# Mutating a nanobody against a cytochrome c domain-containing protein

A loop proline, flanked by two leucines from a nanobody, marks the binding site on the target, a cytochrome c domain-containing protein from Acidiferrobacter sp. SPIII_3. Every structure and outcome here is computed, not measured.

Target sequence: MAPPVAAPGQSANPKLVAAGRKLFMGGKIADHLPACMACHGATGRGLLPWFPRLAGQHQAYVIAQLQAFKDKTRTNDPHAIMRTVAGKLSTAQMTALAAYVHTL

Starting nanobody: EVQLVESGGGLVQPGGSLRLSCTTSTSISSLFSIGWYRQAPGKQRELVASILRGGSTNYADSMKGRFTISRDNARNTVFLEMNNLTTEDTAVYYCNALLLSPRRGLLDYWGQGTQVTVSS

Here is the predicted structure of the unmutated complex.
């Protein structure tokens, strides 16, 4: 079964989206990773000025920004909060989160 | 070290209400965030509601306007008011606090949990 042609804001990989949802809503206790929605909101719309909108964002951009926080090449996060969060994420988790927030 | 103690769980009928409390060993205003997660049998722990230091609140969509988080800074206590409960709300509810440490980054602290059971 071929995946449907994705429009902006949609993902063709439901298992990846489901994995991202679990991380977004619950974090991962074993990794001390907080739920992303605790700051970015349940619908990913963010909270200005420091918690930007994630809802519908392009997957490549989300992955690039999480990697930049993890690598500390993006440092505009207050108190290093996203650098700390991104430091706890694997590339697979970044990919799953990007897939999920794209559907929001 | 931040210690968190939950109370107020119990057995309630569908449609009923409960108020959970979480008392902290430190000032709530010094925490980055404080809130509630829940874990239903066989499921992963999920955020229910949180309050950020600036007072902003977030709720999971599953609340559907039924849950309200609030705080009493003078008593170092955060509350979760749960209304119109259904069997889907049956879970252990955990208090969670996040603290920003200059040396160690973002630290998380958890209570022991309080059981909420919604059953006829």
């Amino acid at each position: 079964m071929a995946p449907p042609v994705a429009a902006p804001g949609q993902s063709a990989n439901p298992k990846l989206v489901a994995a991202g949802r679990k991380l977004f809503m619950g974090g991962k206790i074993a990794d001390h990773l907080p739920a992303c929605m605790a700051c970015h909101g349940a619908t990913g719309r963010g909270l200005l000025p420091w918690f930007p909108r994630l809802a519908g964002q392009h997957q490549a951009y989300v992955i690039a920004q999480l990697q930049a926080f993890k690598d500390k090449t993006r440092t505009n996060d207050p108190h290093a909060i996203m650098r700390t969060v991104a430091g706890k994420l694997s590339t697979a988790q970044m990919t799953a989160l990007a897939a999920y927030v794209h559907t929001l | 070290e931040v210690q968190l103690v939950e109370s107020g769980g119990g057995l309630v009928q569908p449609g009923g209400s409960l108020r959970l409390s979480c008392t902290t060993s430190t000032s709530i205003s010094s925490l980055f965030s404080i809130g509630w997660y829940r874990q239903a049998p066989g499921k992963q722990r999920e955020l229910v509601a949180s309050i950020l230091r600036g007072g902003s609140t977030n709720y999971a969509d599953s609340m559907k306007g039924r849950f309200t988080i609030s705080r009493d800074n003078a008593r170092n206590t955060v509350f979760l008011e749960m209304n119109n409960l259904t069997t889907e709300d049956t879970a252990v509810y955990y208090c969670n606090a996040l603290l920003l440490s200059p040396r160690r980054g973002l630290l998380d602290y958890w209570g022991q949990g309080t059981q909420v059971t919604v059953s006829s």

Numbering runs sequentially along each chain rather than by an antibody scheme. Target residues are always labelled as such; all others belong to the binder.

The proline is target P34, met by L98 and L106 of CDR3, the third binding loop. CDR1 and CDR2 reach target F51, while the framework lies across target M25, G26 and I29. Each trial mutates the reference, the best design so far, which stays in place until a variant improves on it.

## Trial 1: F32I and L52F

F32 in CDR1 and L52 in CDR2 both rest against target C39 and F51, and F32 also reaches target I81. The modeled complex suggests that these mutations greatly loosen binding. No reliable pose emerges; moving the aromatic ring between positions may spoil their shared fit.

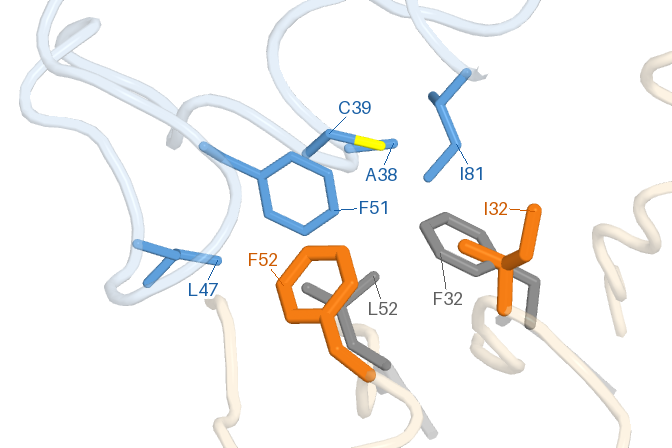
F32I and L52F, with old side chains gray and new ones orange, near target C39, F51 and I81 in blue. Dashes in these pictures mark polar contacts in a single prediction; the text goes by what most predictions agree on, which may be fewer bonds.

## Trial 2: L98P

L98 lies against target P34. For the proline variant, the interface is predicted to bind far worse. Its placement is uncertain, but proline shortens the side chain and removes a backbone NH, possibly distorting the base of CDR3.

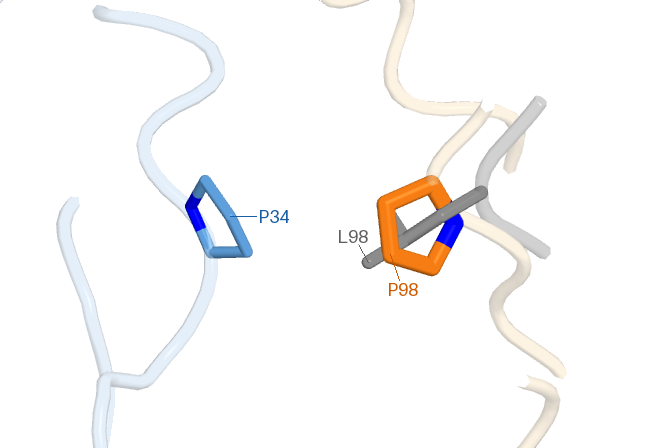
L98P beside target P34.

## Trial 3: L98A and L106G

Both leucines touch target P34. L106 also meets target I81 and T84, and its backbone hydrogen-bonds to target K88. With both shortened, binding is expected to fall sharply. The new contacts are unresolved, though lost hydrophobic surface is a plausible cause.

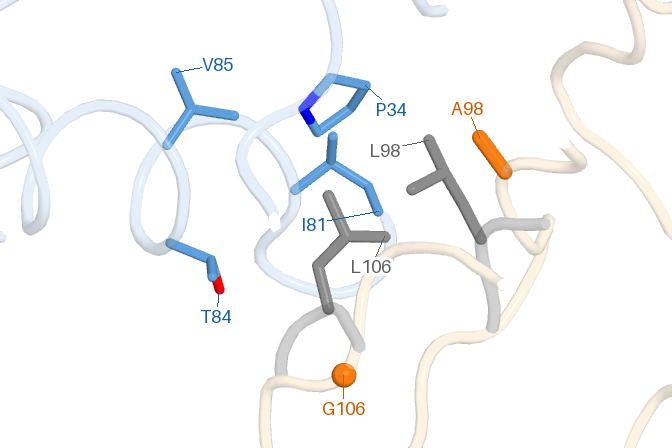
L98A and L106G near target P34, I81 and T84.

## Trial 4: L52F, S56I and L98M

L52 contacts target C39 and F51, S56 in CDR2 meets target L47, and L98 meets target P34. Predicted binding strength is lower than for the reference. No dependable pose results. All three replacements are hydrophobic, suggesting that greasiness without the matching shape is insufficient.

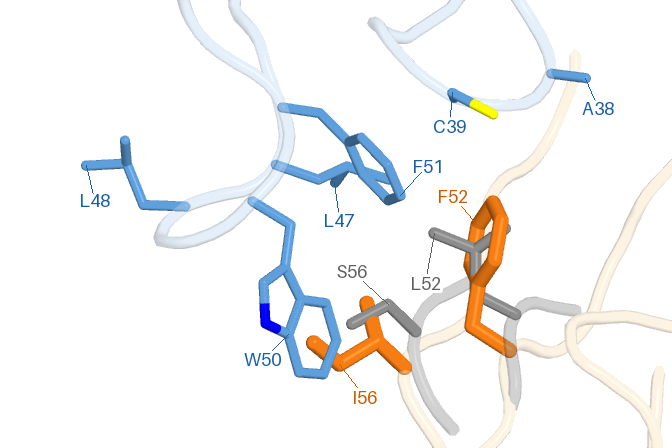
L52F and S56I near target C39, L47 and F51.

## Trial 5: G105S and D108G

In CDR3, G105 grazes target T84, while D108 lies against target H32 and hydrogen-bonds to it. Modeling suggests that the pair loosens binding. The geometry is uncertain, but glycine cannot supply aspartate's side-chain bond, which may account for the loss.

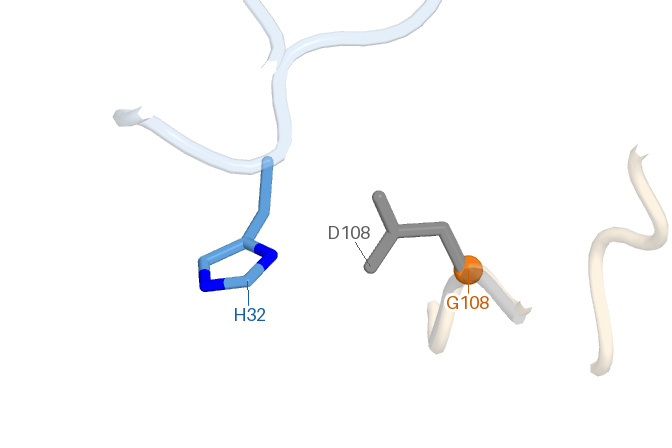
D108G beside target H32.

## Trial 6: F32G, G105I and D108N

F32 covers target C39, F51 and I81, G105 brushes target T84, and D108 bonds to target H32. This variant is predicted to bind far worse. It finds no clear pose. Deleting the ring is one suspect, alongside added bulk at 105 and lost charge at 108.

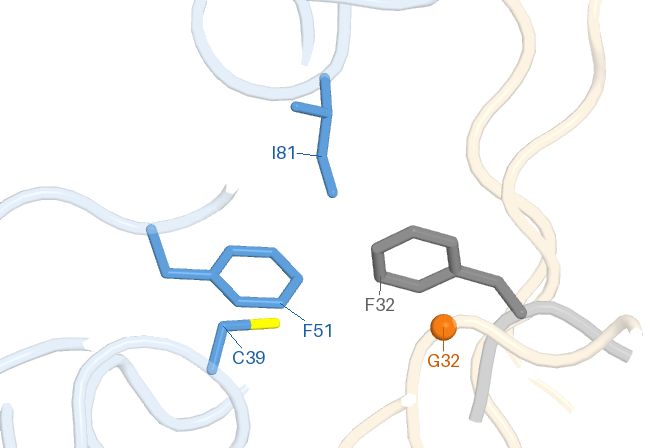
F32G near target C39, F51 and I81.

## Trial 7: S50D and S56T

S50 in CDR2 hydrogen-bonds to the backbone of target A38, and S56 touches target L47. Binding is expected to drop steeply. The new contacts cannot be assigned, but burying a charged aspartate against an alanine could be costly.

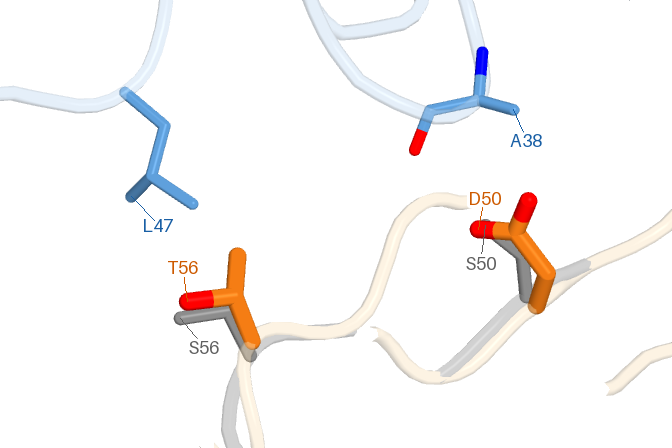
S50D and S56T, laid onto the earlier pose, near target A38 and L47.

## Trial 8: L106T and D108S

L106 spans target P34, I81 and T84, while D108 engages target H32. Computed binding strength is far below the reference's. No trustworthy pose emerges; the shorter side chains may fail to reach these partners.

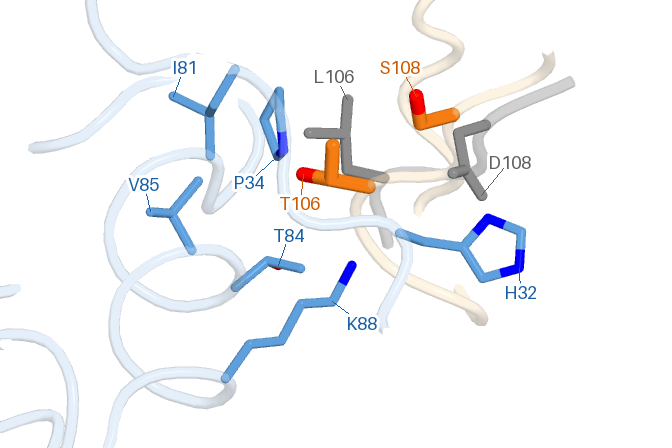
L106T and D108S near target H32, P34, I81 and T84.

## Trial 9: S50R, Y59I and G105W

S50 bonds to target A38, Y59 in CDR2 skims target M37 and A42, and G105 grazes target T84. The model suggests much looser binding. Placement is unresolved, though arginine and tryptophan may crowd spaces that held very small residues.

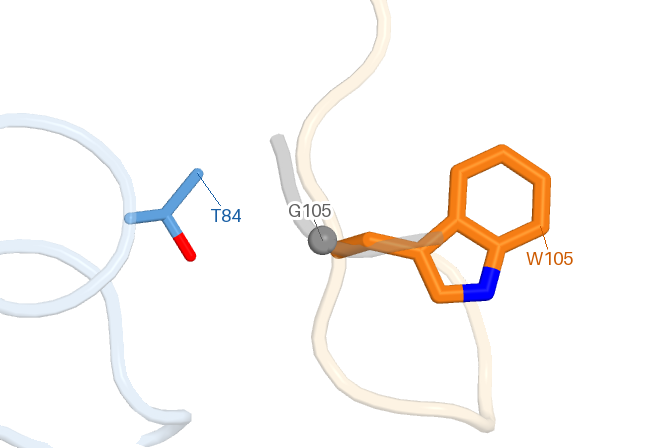
G105W, laid onto the earlier pose, beside target T84.

## Trial 10: L106Y

L106 touches target P34, I81 and T84, with a backbone bond to target K88. The tyrosine variant is predicted to bind better and becomes the reference.

Y106 keeps those packing partners, adds target V85 and K88, and hydrogen-bonds to the backbone of target H32. Its ring appears to preserve hydrophobic cover while its hydroxyl offers a polar anchor. This seems to outweigh losing the bond to target K88 and F32's contact with target C39.

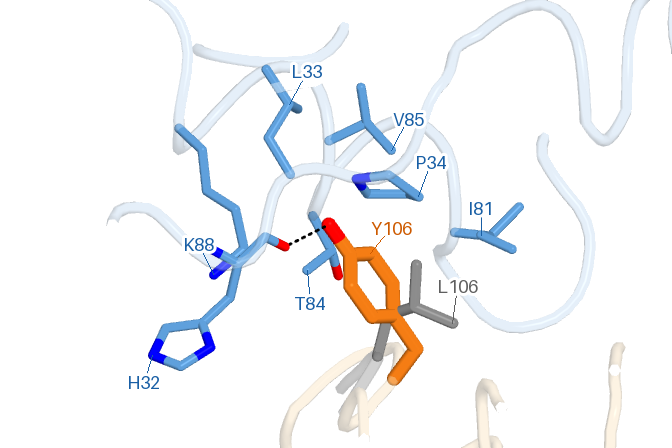
L106Y among target H32, P34, I81, T84, V85 and K88.

## Trial 11: S50V and Y59T

S50 bonds to the backbone of target A38, while Y59 only brushes target M37 and A42. Binding is expected to increase, and both mutations carry forward.

V50 trades the hydrogen bond for packing against target A38, T59 remains peripheral, and framework E46 loses contact with target M25. A small nonpolar side chain plausibly suits the alanine, although neither mutation is tested alone.

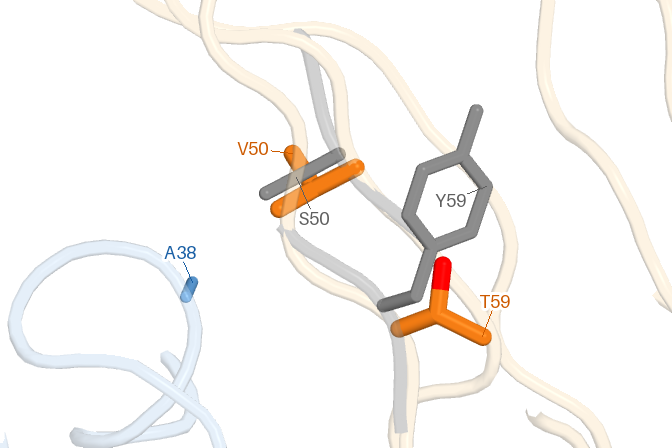
S50V and Y59T with target A38.

## Trial 12: F32L, T59Y and Y106L

F32 now touches target F51 and I81, and T59 skims target M37 and A42. Y106 bonds to target H32 and meets target P34, T84 and V85. Predicted binding strength is lower than for the reference.

L32 exchanges target F51 for target W50, and Y59 stays marginal. L106 lacks the contacts with target H32 and V85, and R104 loses its backbone bond to target T84. Undoing the favorable tyrosine at 106 probably contributes.

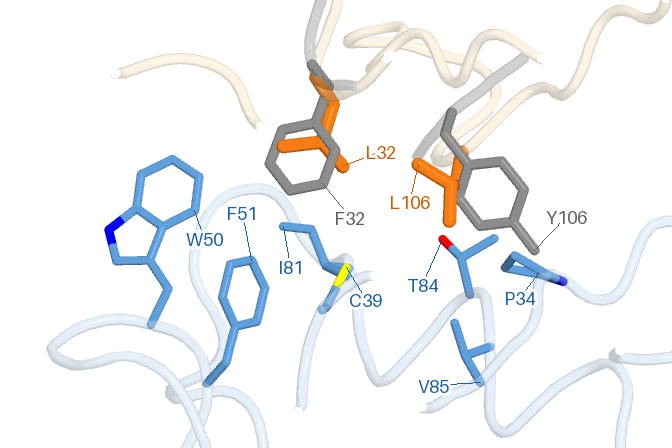
F32L and Y106L near target P34, W50, F51, I81 and T84.

## Trial 13: S56V, L98R and Y106F

S56 meets target L47, L98 meets target P34, and Y106 bonds to target H32. Modeling suggests that the combination greatly loosens binding. No reliable pose remains. Arginine brings charge to a nonpolar contact and phenylalanine lacks the hydroxyl, so either could be harmful.

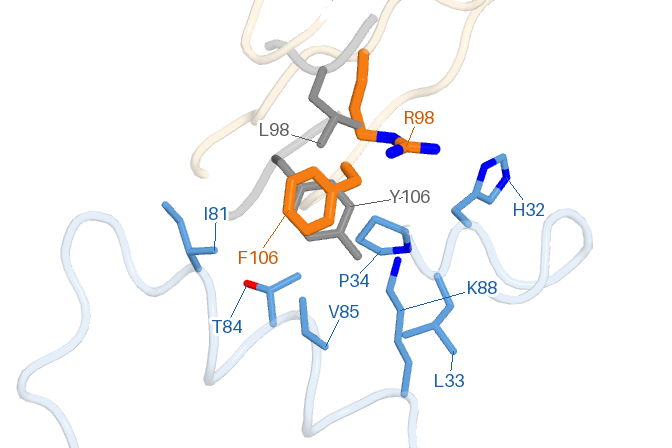
L98R and Y106F near target H32, P34 and T84.

## Trial 14: T59K, R104V and G105S

T59 skims target M37 and A42, the backbone of R104 in CDR3 bonds to target T84, and G105 grazes target H79, A80 and T84. This variant is predicted to bind better, and all three mutations join the reference.

S105 hydrogen-bonds to target T84 and the backbones of target H79 and A80, and nestles against target A80 and T84. K59 and V104 make only glancing contact, and Y106 loses target V85. The serine's network is the likeliest benefit, though it is not isolated. G105S also appears in trial 5, where D108G or the different background may mask its value.

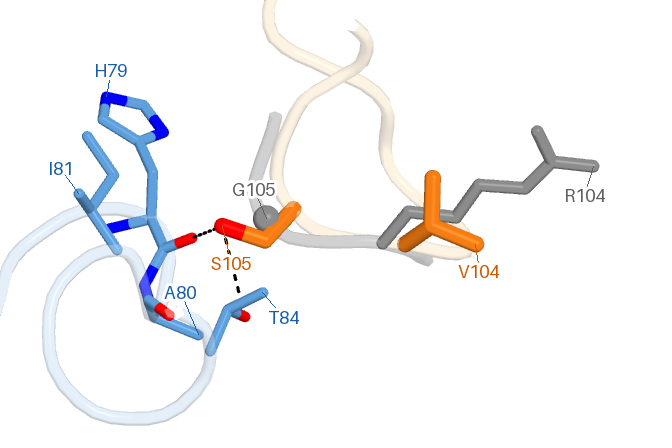
R104V and G105S near target H79, A80 and T84.

## Trial 15: S105N, Y106S and D108E

S105 bonds to target H79, A80 and T84, while Y106 and D108 both bond to target H32. Binding is expected to decrease greatly.

N105 and S106 hold no consistent contact, and E108 moves to target P34. R53 gains a bond to target H79 while Y37 loses target G26, suggesting that the binder shifts once these CDR3 anchors go.

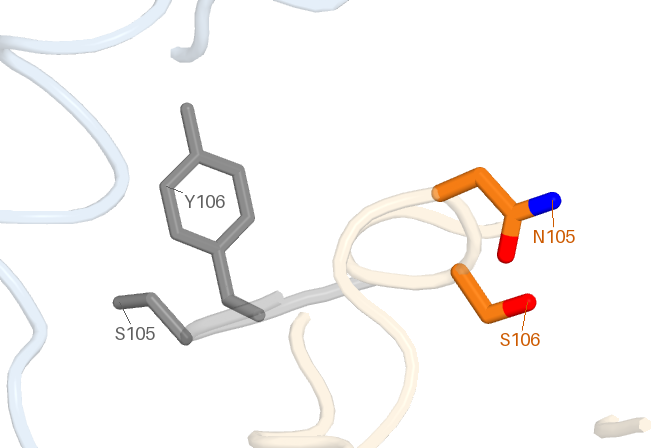
S105N and Y106S, with the old binder laid onto the new pose and no target residue near enough to draw.

## Trial 16: L98D

L98 still rests on target P34. With aspartate, computed binding strength is far lower. The pose is uncertain, but a carboxylate is probably a poor partner for proline's hydrocarbon ring. Every variant replacing L98 fares worse, consistent with a need for both its shape and its hydrophobicity.

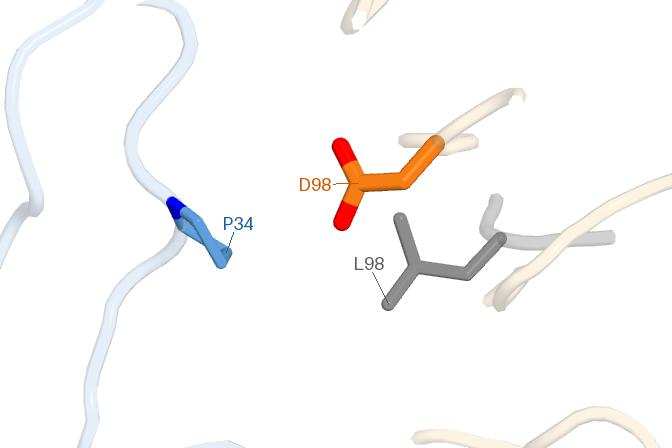
L98D beside target P34.

## Trial 17: Y106P

Y106 bonds to target H32 and lies against target P34 and T84. The modeled complex suggests much looser binding.

P106 touches only target H32. S105 loses its bonds to target H79 and A80, and F32 loses target I81, so proline probably reshapes the loop as well as removing the aromatic ring.

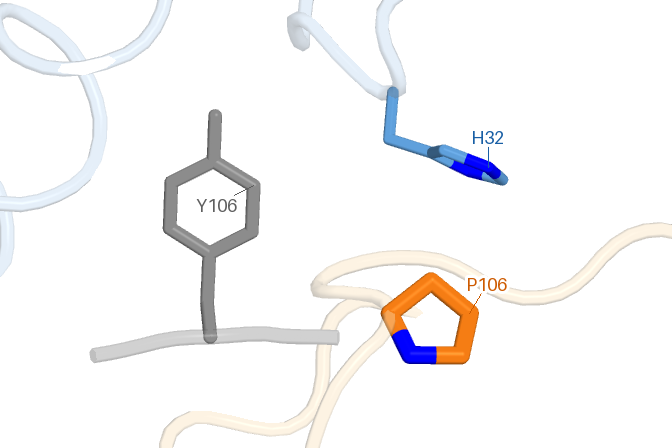
Y106P beside target H32, with the old binder laid onto the new pose.

## Trial 18: R53V

R53 in CDR2 only brushes target H79. The valine variant is predicted to bind about as well, and the reference stands. V53 makes no lasting contact, suggesting that this position contributes little.

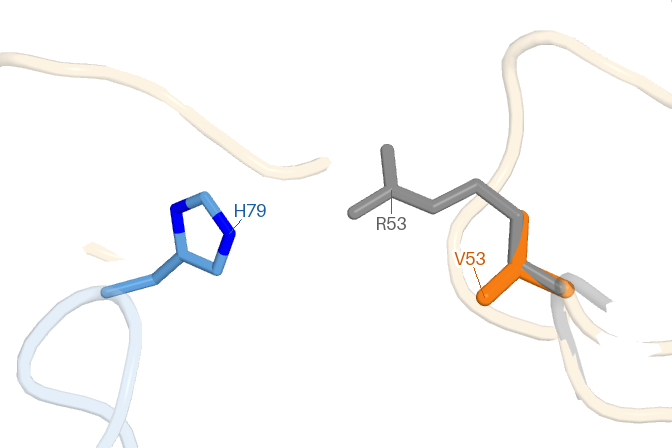
R53V near target H79.

## What the target wants from a binder

The best design is that of trial 14, carrying S50V, Y59K, R104V, G105S and L106Y. Its interface is confidently modeled, and it is predicted to bind far better than the starting nanobody.

Final sequence: EVQLVESGGGLVQPGGSLRLSCTTSTSISSLFSIGWYRQAPGKQRELVAVILRGGSTNKADSMKGRFTISRDNARNTVFLEMNNLTTEDTAVYYCNALLLSPRVSYLDYWGQGTQVTVSS

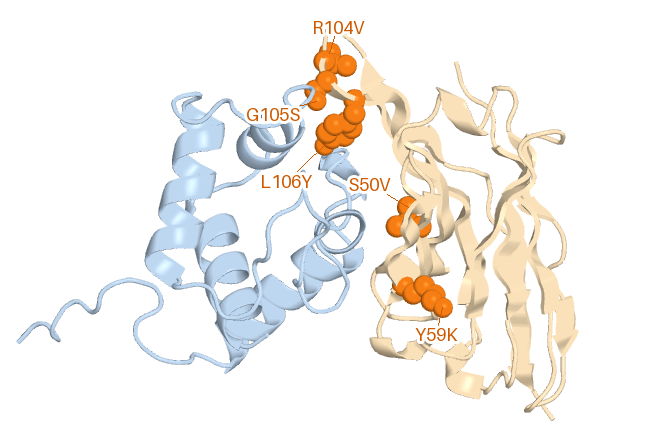
The final complex, with the target pale blue, the binder pale orange and side chains that differ from the start as orange spheres.

The predictions favor hydrophobic cover over target P34, bordered by hydrogen bonds. The clearest evidence supports leucine at 98 and tyrosine at 106, which also bonds to the backbone of target H32. Combined mutations more tentatively support serine at 105 for target H79, A80 and T84, aspartate at 108 for target H32, valine at 50 against target A38, and phenylalanine at 32 against target F51 and I81.

Y37, Q44, R45, L47, N58, L100 and W110 also contact the target but remain untested, and S56 is replaced only in losing combinations. Positions 53 and 59 appear more permissive. The predictions disfavor proline at 98 or 106 and aspartate at 98. Less directly, they warn against charge at 50, arginine at 98, and shrinking the side chains at 32, 106 or 108.